# Nanobody variants against a bacterial KTSC domain-containing protein

The target is a KTSC domain-containing protein from Bacteria.

Target sequence: MNWIETPESSNLTRFGYDKATHVLTVEFKNGGRYNYFDVPQPVFEQMKAAPSKGQFLAKTIKNNYRYARV

Starting nanobody, numbered sequentially along the chain: QVQLVESGGGMVQPGGSLRLSCAASGFTLGKFYMSWVRRAPGKGPEWVSTISTPEYPPSYADSVKGRFTISRDNAKNTLYLQMNSLKPEDTALYYCTAWPLNPRSSSYSGGVYWGQGTQVTVSS

Structure prediction before any mutation:
Amino acid sequence: MNWIETPESSNLTRFGYDKATHVLTVEFKNGGRYNYFDVPQPVFEQMKAAPSKGQFLAKTIKNNYRYARV
Amino acid sequence: QVQLVESGGGMVQPGGSLRLSCAASGFTLGKFYMSWVRRAPGKGPEWVSTISTPEYPPSYADSVKGRFTISRDNAKNTLYLQMNSLKPEDTALYYCTAWPLNPRSSSYSGGVYWGQGTQVTVSS
Repeated sequence: MNWIETPESSNLTRFGYDKATHVLTVEFKNGGRYNYFDVPQPVFEQMKAAPSKGQFLAKTIKNNYRYARV
Repeated sequence: QVQLVESGGGMVQPGGSLRLSCAASGFTLGKFYMSWVRRAPGKGPEWVSTISTPEYPPSYADSVKGRFTISRDNAKNTLYLQMNSLKPEDTALYYCTAWPLNPRSSSYSGGVYWGQGTQVTVSS
């Protein structure tokens, strides 16, 4: 799994995606790490392209996909 | 009944252009992440490009950036892929796919939709 660093984000440190398992992993600046399950690759690719990764996560991913703290 | 029908494939020389179309019926394009996925001979599926809502830019695989442009016409319920500067490695079966924007909404509980694909062959 390749990490995408987000140094410009006020909330996120980095995120990564596993194409085989469809798990999006997000690491927050407060140290929390979460897995979001059953995230399709097109959704992950749109997050990569979004102007604000944090807003995309909050508006689109958190409300639509099950998640658990790691 | 949901249906996605791709067209516009064919044989073209390297450096050429093709425009793929995907006509959708049974649902509204604007309610989905619309993607092009391709499958080259002997390889698994490769994501090419995604378009969703107007508030987000389209996304592209690095291998096609600057050469391919995804677009849609909501009035015609049709997705497009403009492919320029084609290379032999772009040879593949190209699929139109639809992925729900809101998968927790039961209105789209049928999940992901795929067309049957249109063949693109780039060869001298």

Every structure and binding outcome described here is computed rather than measured.

## Trial 1: S59H

The CDR2 change S59H is predicted to impair binding severely. Binder S59 lies against target E45, and with histidine there the calculation cannot place the nanobody reliably. The ring may need more room than this site offers. The starting design remains the running best.

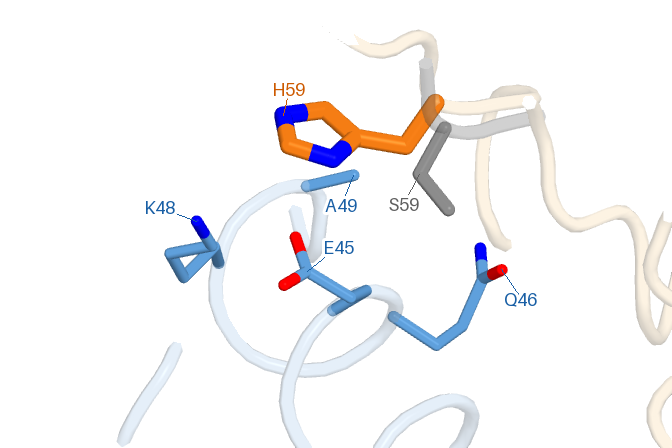
Binder change S59H, with the old side chain in gray, the new one in orange and target E45, Q46, K48 and A49 in blue. Throughout, dashed lines are the polar contacts of just the one model drawn; the text follows the consensus of the predictions, so the two can differ.

## Trial 2: Y33L and N102G

With Y33L in CDR1 and N102G in CDR3, predicted affinity falls, and neither is kept. Binder Y33 rests on target V43 and Q46, while binder N102 only grazes target N64. The variant has no dependable bound structure. Losing the aromatic ring is a plausible cost, but the glycine could also contribute.

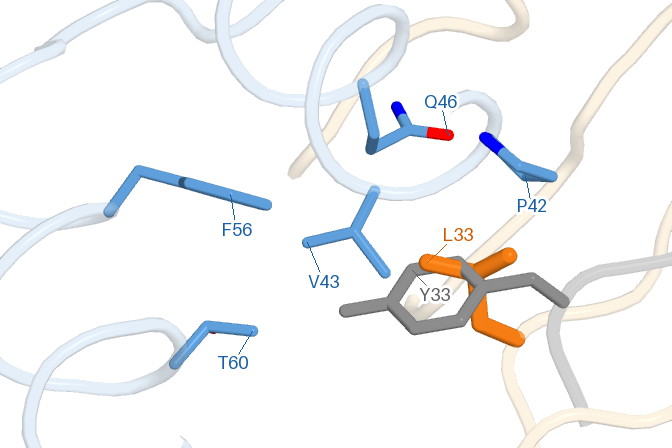
Binder change Y33L near target P42, V43, Q46, F56 and T60.

## Trial 3: I51N and P57L

The CDR2 pair I51N and P57L is strongly disfavored by the calculation and is dropped. Binder P57 touches target A49 and hydrogen-bonds through its backbone to target Q46, whereas binder I51 makes no lasting contact. The variant's placement is uncertain. Either change might unsettle the loop, by removing a rigid proline or by making a hydrophobic position polar.

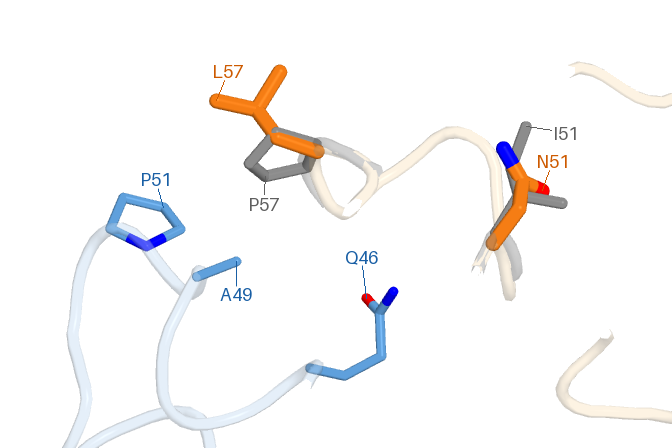
Binder changes P57L and I51N, with target Q46, A49 and P51.

## Trial 4: Y56N and N102R

Combining Y56N in CDR2 with N102R in CDR3 leaves predicted affinity about the same, so the running best stands. Binder Y56 contacts target A50 and F56, and asparagine retains only F56. Binder R102 brushes target N64, as its predecessor does. Elsewhere, binder S52 gains packing against target Q46 and binder R104 leaves target N64. These shifts may be minor or may cancel.

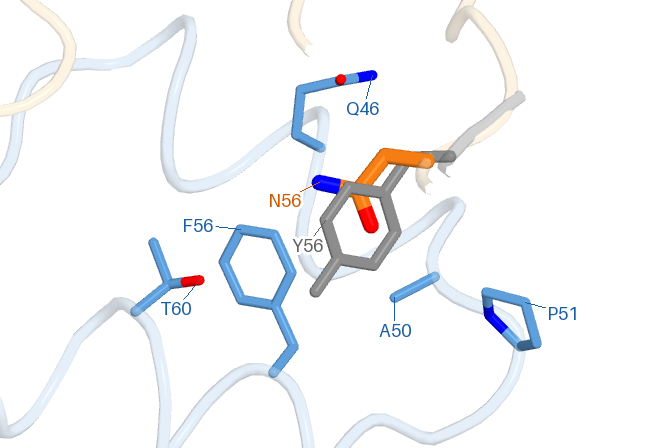
Binder change Y56N beside target Q46, A50, P51, F56 and T60.

## Trial 5: I51L

I51L in CDR2 makes little difference to predicted binding and is not adopted. The isoleucine has no consistent contact with the target, and leucine only just reaches target Q46. A similar hydrophobic side chain seems tolerated at this peripheral position.

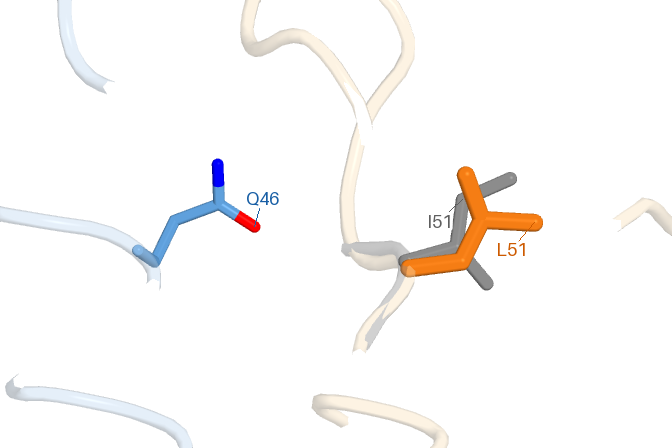
Binder change I51L, with target Q46.

## Trial 6: Y33F

Y33F in CDR1 is predicted to strengthen binding. Phenylalanine keeps the tyrosine's contacts with target V43 and Q46 and adds target F56 and T60. Without its hydroxyl, the ring probably settles more easily into this largely nonpolar patch. Binder S35 also meets target P42, and binder N102 gains a hydrogen bond to target N64. This variant becomes the running best.

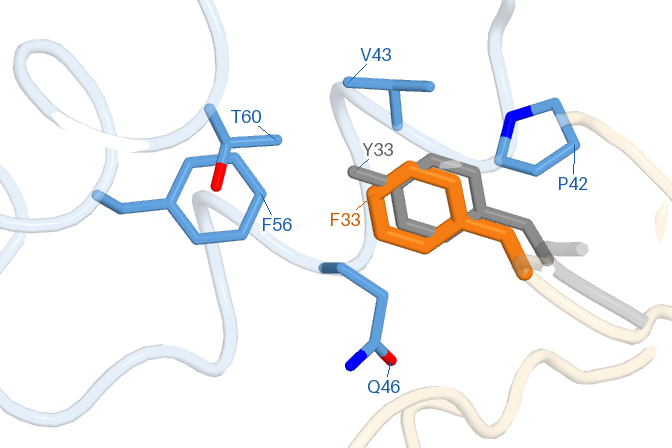
Binder change Y33F among target P42, V43, Q46, F56 and T60.

## Trial 7: N102G and S106Y

Together, the CDR3 changes N102G and S106Y are predicted to weaken binding, and both are discarded. Glycine still hydrogen-bonds to target N64, using its backbone, and binder position 106 has no stable contact before or after. However, binder P103 loses target Y65 and binder R104 loses target N64, which suggests that the loop sits less snugly.

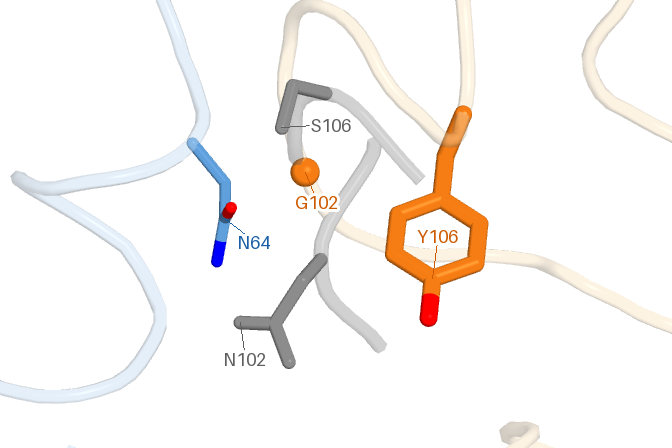
Binder changes S106Y and N102G, with target N64 and the old binder laid onto the new pose.

## Trial 8: L29I and G111K

With L29I in CDR1 and G111K in CDR3, predicted affinity rises. Neither position engages the target steadily in either form, and the hydrogen bond from binder N102 to target N64 disappears. The contacts do not explain the gain, and neither change can be credited alone. Both join Y33F in the running best.

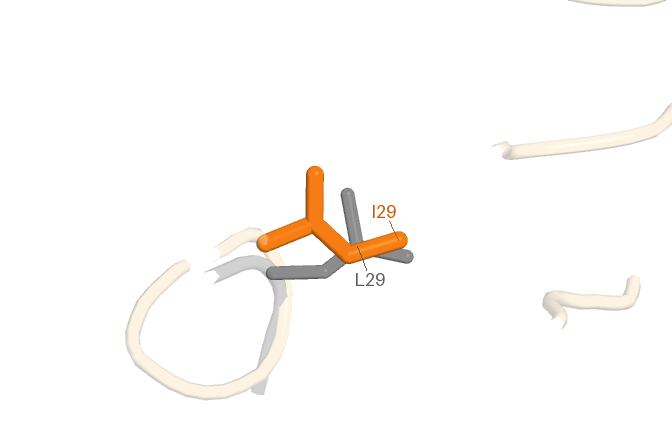
Binder change L29I, with no target residue close enough to draw.

## Trial 9: E55D

The calculation is essentially indifferent to E55D in CDR2, so the glutamate stays. Both acidic side chains form a salt bridge with target K59. The flexible lysine can presumably accommodate the shorter aspartate.

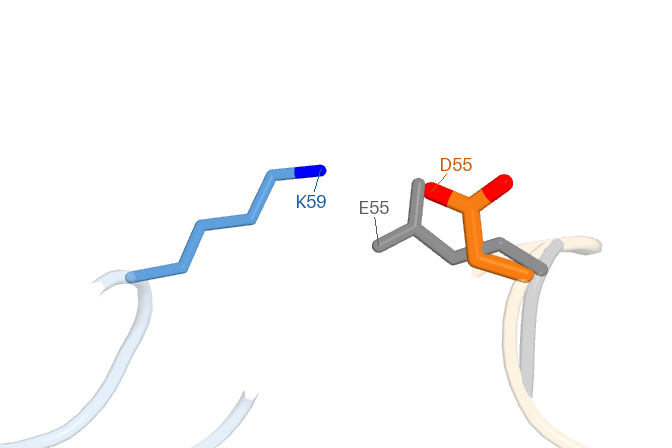
Binder change E55D beside target K59.

## Trial 10: F33P and S35G

F33P and S35G, both in CDR1, are predicted to destabilize the complex greatly and are not retained. In the running best, binder F33 covers target V43, Q46, F56 and T60, and binder S35 touches target P42. No reliable arrangement emerges for the variant. The pair removes much of that packing surface and may also distort the binder's backbone.

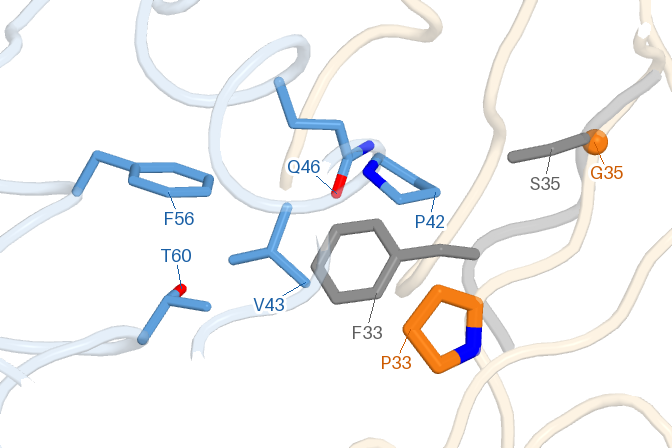
Binder changes F33P and S35G, with target P42, V43, Q46, F56 and T60.

## Trial 11: F33W

Predicted affinity falls sharply with F33W in CDR1. Phenylalanine fits among target V43, Q46, F56 and T60, but the tryptophan variant cannot be positioned with confidence. Since tyrosine also ranks below phenylalanine, the site appears to suit a plain aromatic ring with little room for more. Binder F33 is kept.

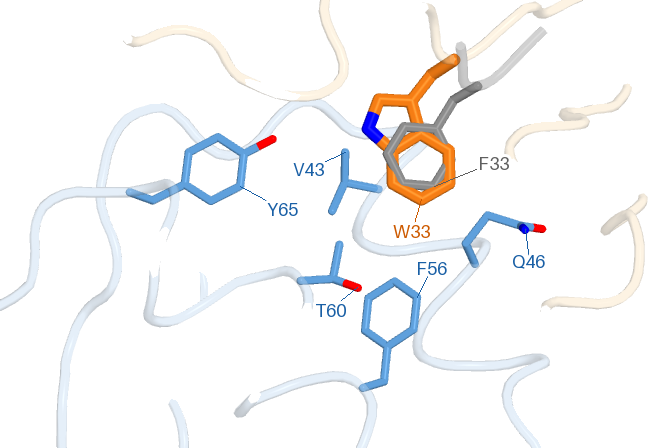
Binder change F33W near target V43, Q46, F56, T60 and Y65.

## Trial 12: P58Y

P58Y in CDR2 is heavily disfavored by the calculation, and the proline stays. Binder P58 only skims target Q46 and A49, yet its replacement leaves no trustworthy bound model. Such light contacts hardly explain the loss. Proline may shape the surrounding loop, or tyrosine may be too bulky.

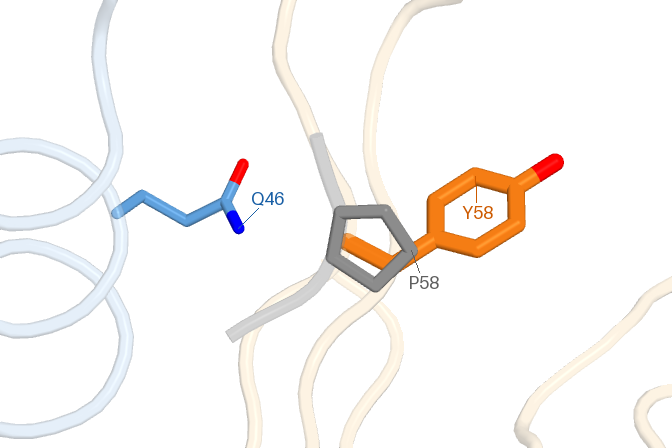
Binder change P58Y, with target Q46.

## Trial 13: F33L and W99L

Pairing F33L in CDR1 with W99L in CDR3 is predicted to weaken binding greatly. Binder L33 keeps target V43 and Q46 and adds P42, but no longer reaches target F56 or T60. Binder L99 holds target P40 but loses P42. Contacts from binder S59, P103 and R104 to target E45, Y65 and N64, respectively, also vanish. The leucines probably cannot span the surface that the rings cover, though their separate effects are unknown. The running best is unchanged.

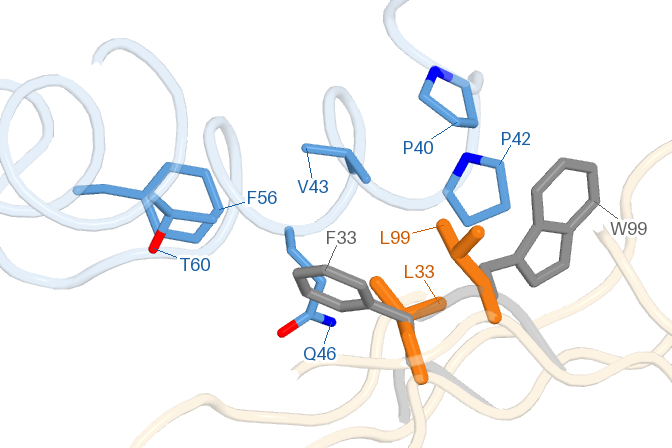
Binder changes F33L and W99L, with target P40, P42, V43, Q46, F56 and T60.

## Trial 14: V112L

V112L in CDR3 is predicted to improve binding by a large margin and is carried forward. Neither valine nor leucine contacts the target persistently. Elsewhere, binder S59 gains a hydrogen bond to the backbone of target E45, and binder W99 gains one to target Y65, while binder S35 and W99 both lose target P42. The larger side chain may act indirectly, nudging CDR3 and the binder's orientation toward better polar contacts.

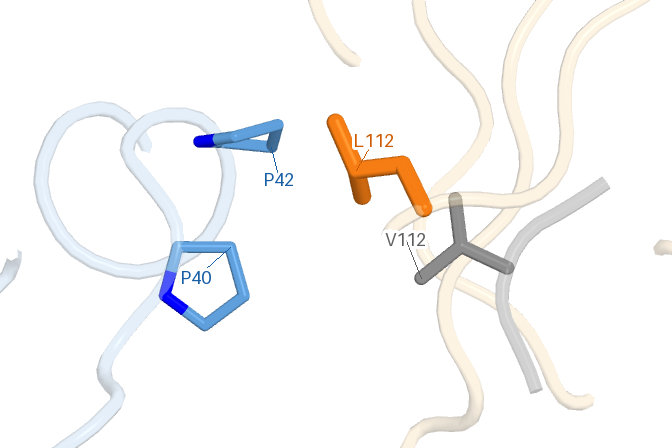
Binder change V112L, with target P40 and P42.

## Trial 15: S52F and R104P

With S52F in CDR2 and R104P in CDR3, predicted affinity falls steeply, and neither is adopted. Binder position 52 trades its hydrogen bond to target Q46 for packing against target Q46 and T60, and binder position 104 loses target N64. Binder P57 gains target P51, but binder W47 parts from target Q41. The hydrogen bonds from binder S59 to target E45 and from binder W99 to target Y65 also break. The added packing apparently cannot offset this wider disruption, which either change could cause.

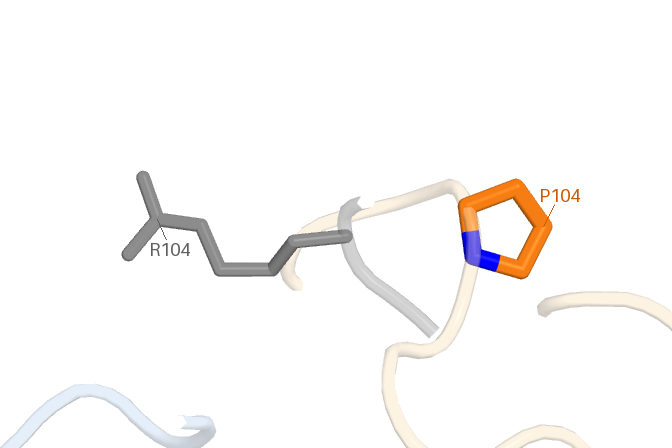
Binder change R104P, with the old binder laid onto the new pose and no target residue close enough to draw.

## Trial 16: Y108N

Predicted binding is about level after Y108N in CDR3. Neither residue maintains contact with the target, which is consistent with a position that contributes little to the interface. The running best keeps its tyrosine.

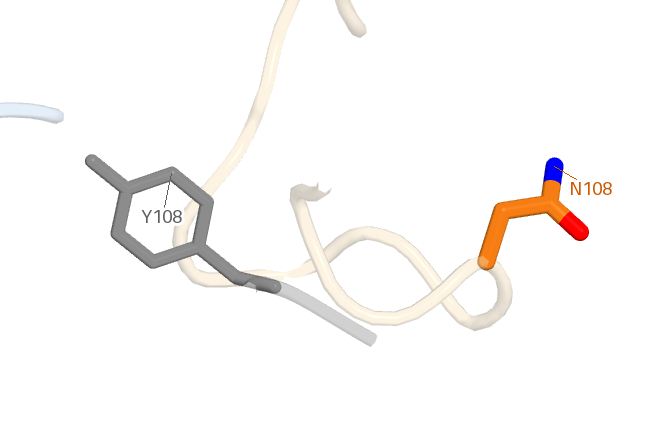
Binder change Y108N, with the old binder laid onto the new pose and no target residue near enough to show.

## The overall best design

The best design comes from trial 14 and carries L29I, Y33F, G111K and V112L. The calculation favors it strongly over the start and models its interface with confidence.

Final sequence: QVQLVESGGGMVQPGGSLRLSCAASGFTIGKFFMSWVRRAPGKGPEWVSTISTPEYPPSYADSVKGRFTISRDNAKNTLYLQMNSLKPEDTALYYCTAWPLNPRSSSYSGKLYWGQGTQVTVSS

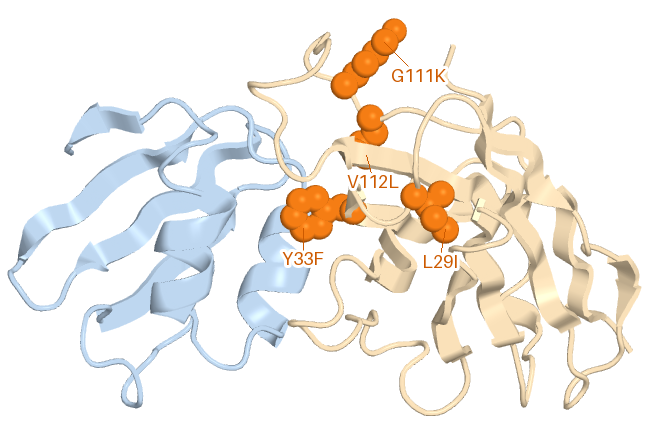
The whole final complex, with the target in pale blue, the binder in pale orange and side chains that differ from the start as orange spheres.

## What this target wants from a binder

The predictions favor aromatic packing against a mostly helical target surface. At binder position 33, phenylalanine is the best residue tried, reaching target V43, Q46, F56 and T60. Binder framework residue W47 lies against target Q41 and E45. In CDR3, binder W99 touches target P40 and hydrogen-bonds to target Y65, while binder P103 and R104 meet the target loop around N64.

In CDR2, the predictions favor small polar side chains at binder positions 52 and 59 and prolines at 57 and 58. Both serines and the P57 backbone hydrogen-bond to target Q46. Either acidic residue at binder position 55 pairs with target K59. Outside the steady contacts, leucine is favored over valine at binder position 112, and I29 with K111 is favored as a pair.

The predictions argue against tryptophan at binder position 33, tyrosine at 58 and histidine at 59. Paired changes also suggest, less directly, avoiding loss of the rings at binder positions 33 and 99, bulk at 52, leucine at 57 and proline at 104.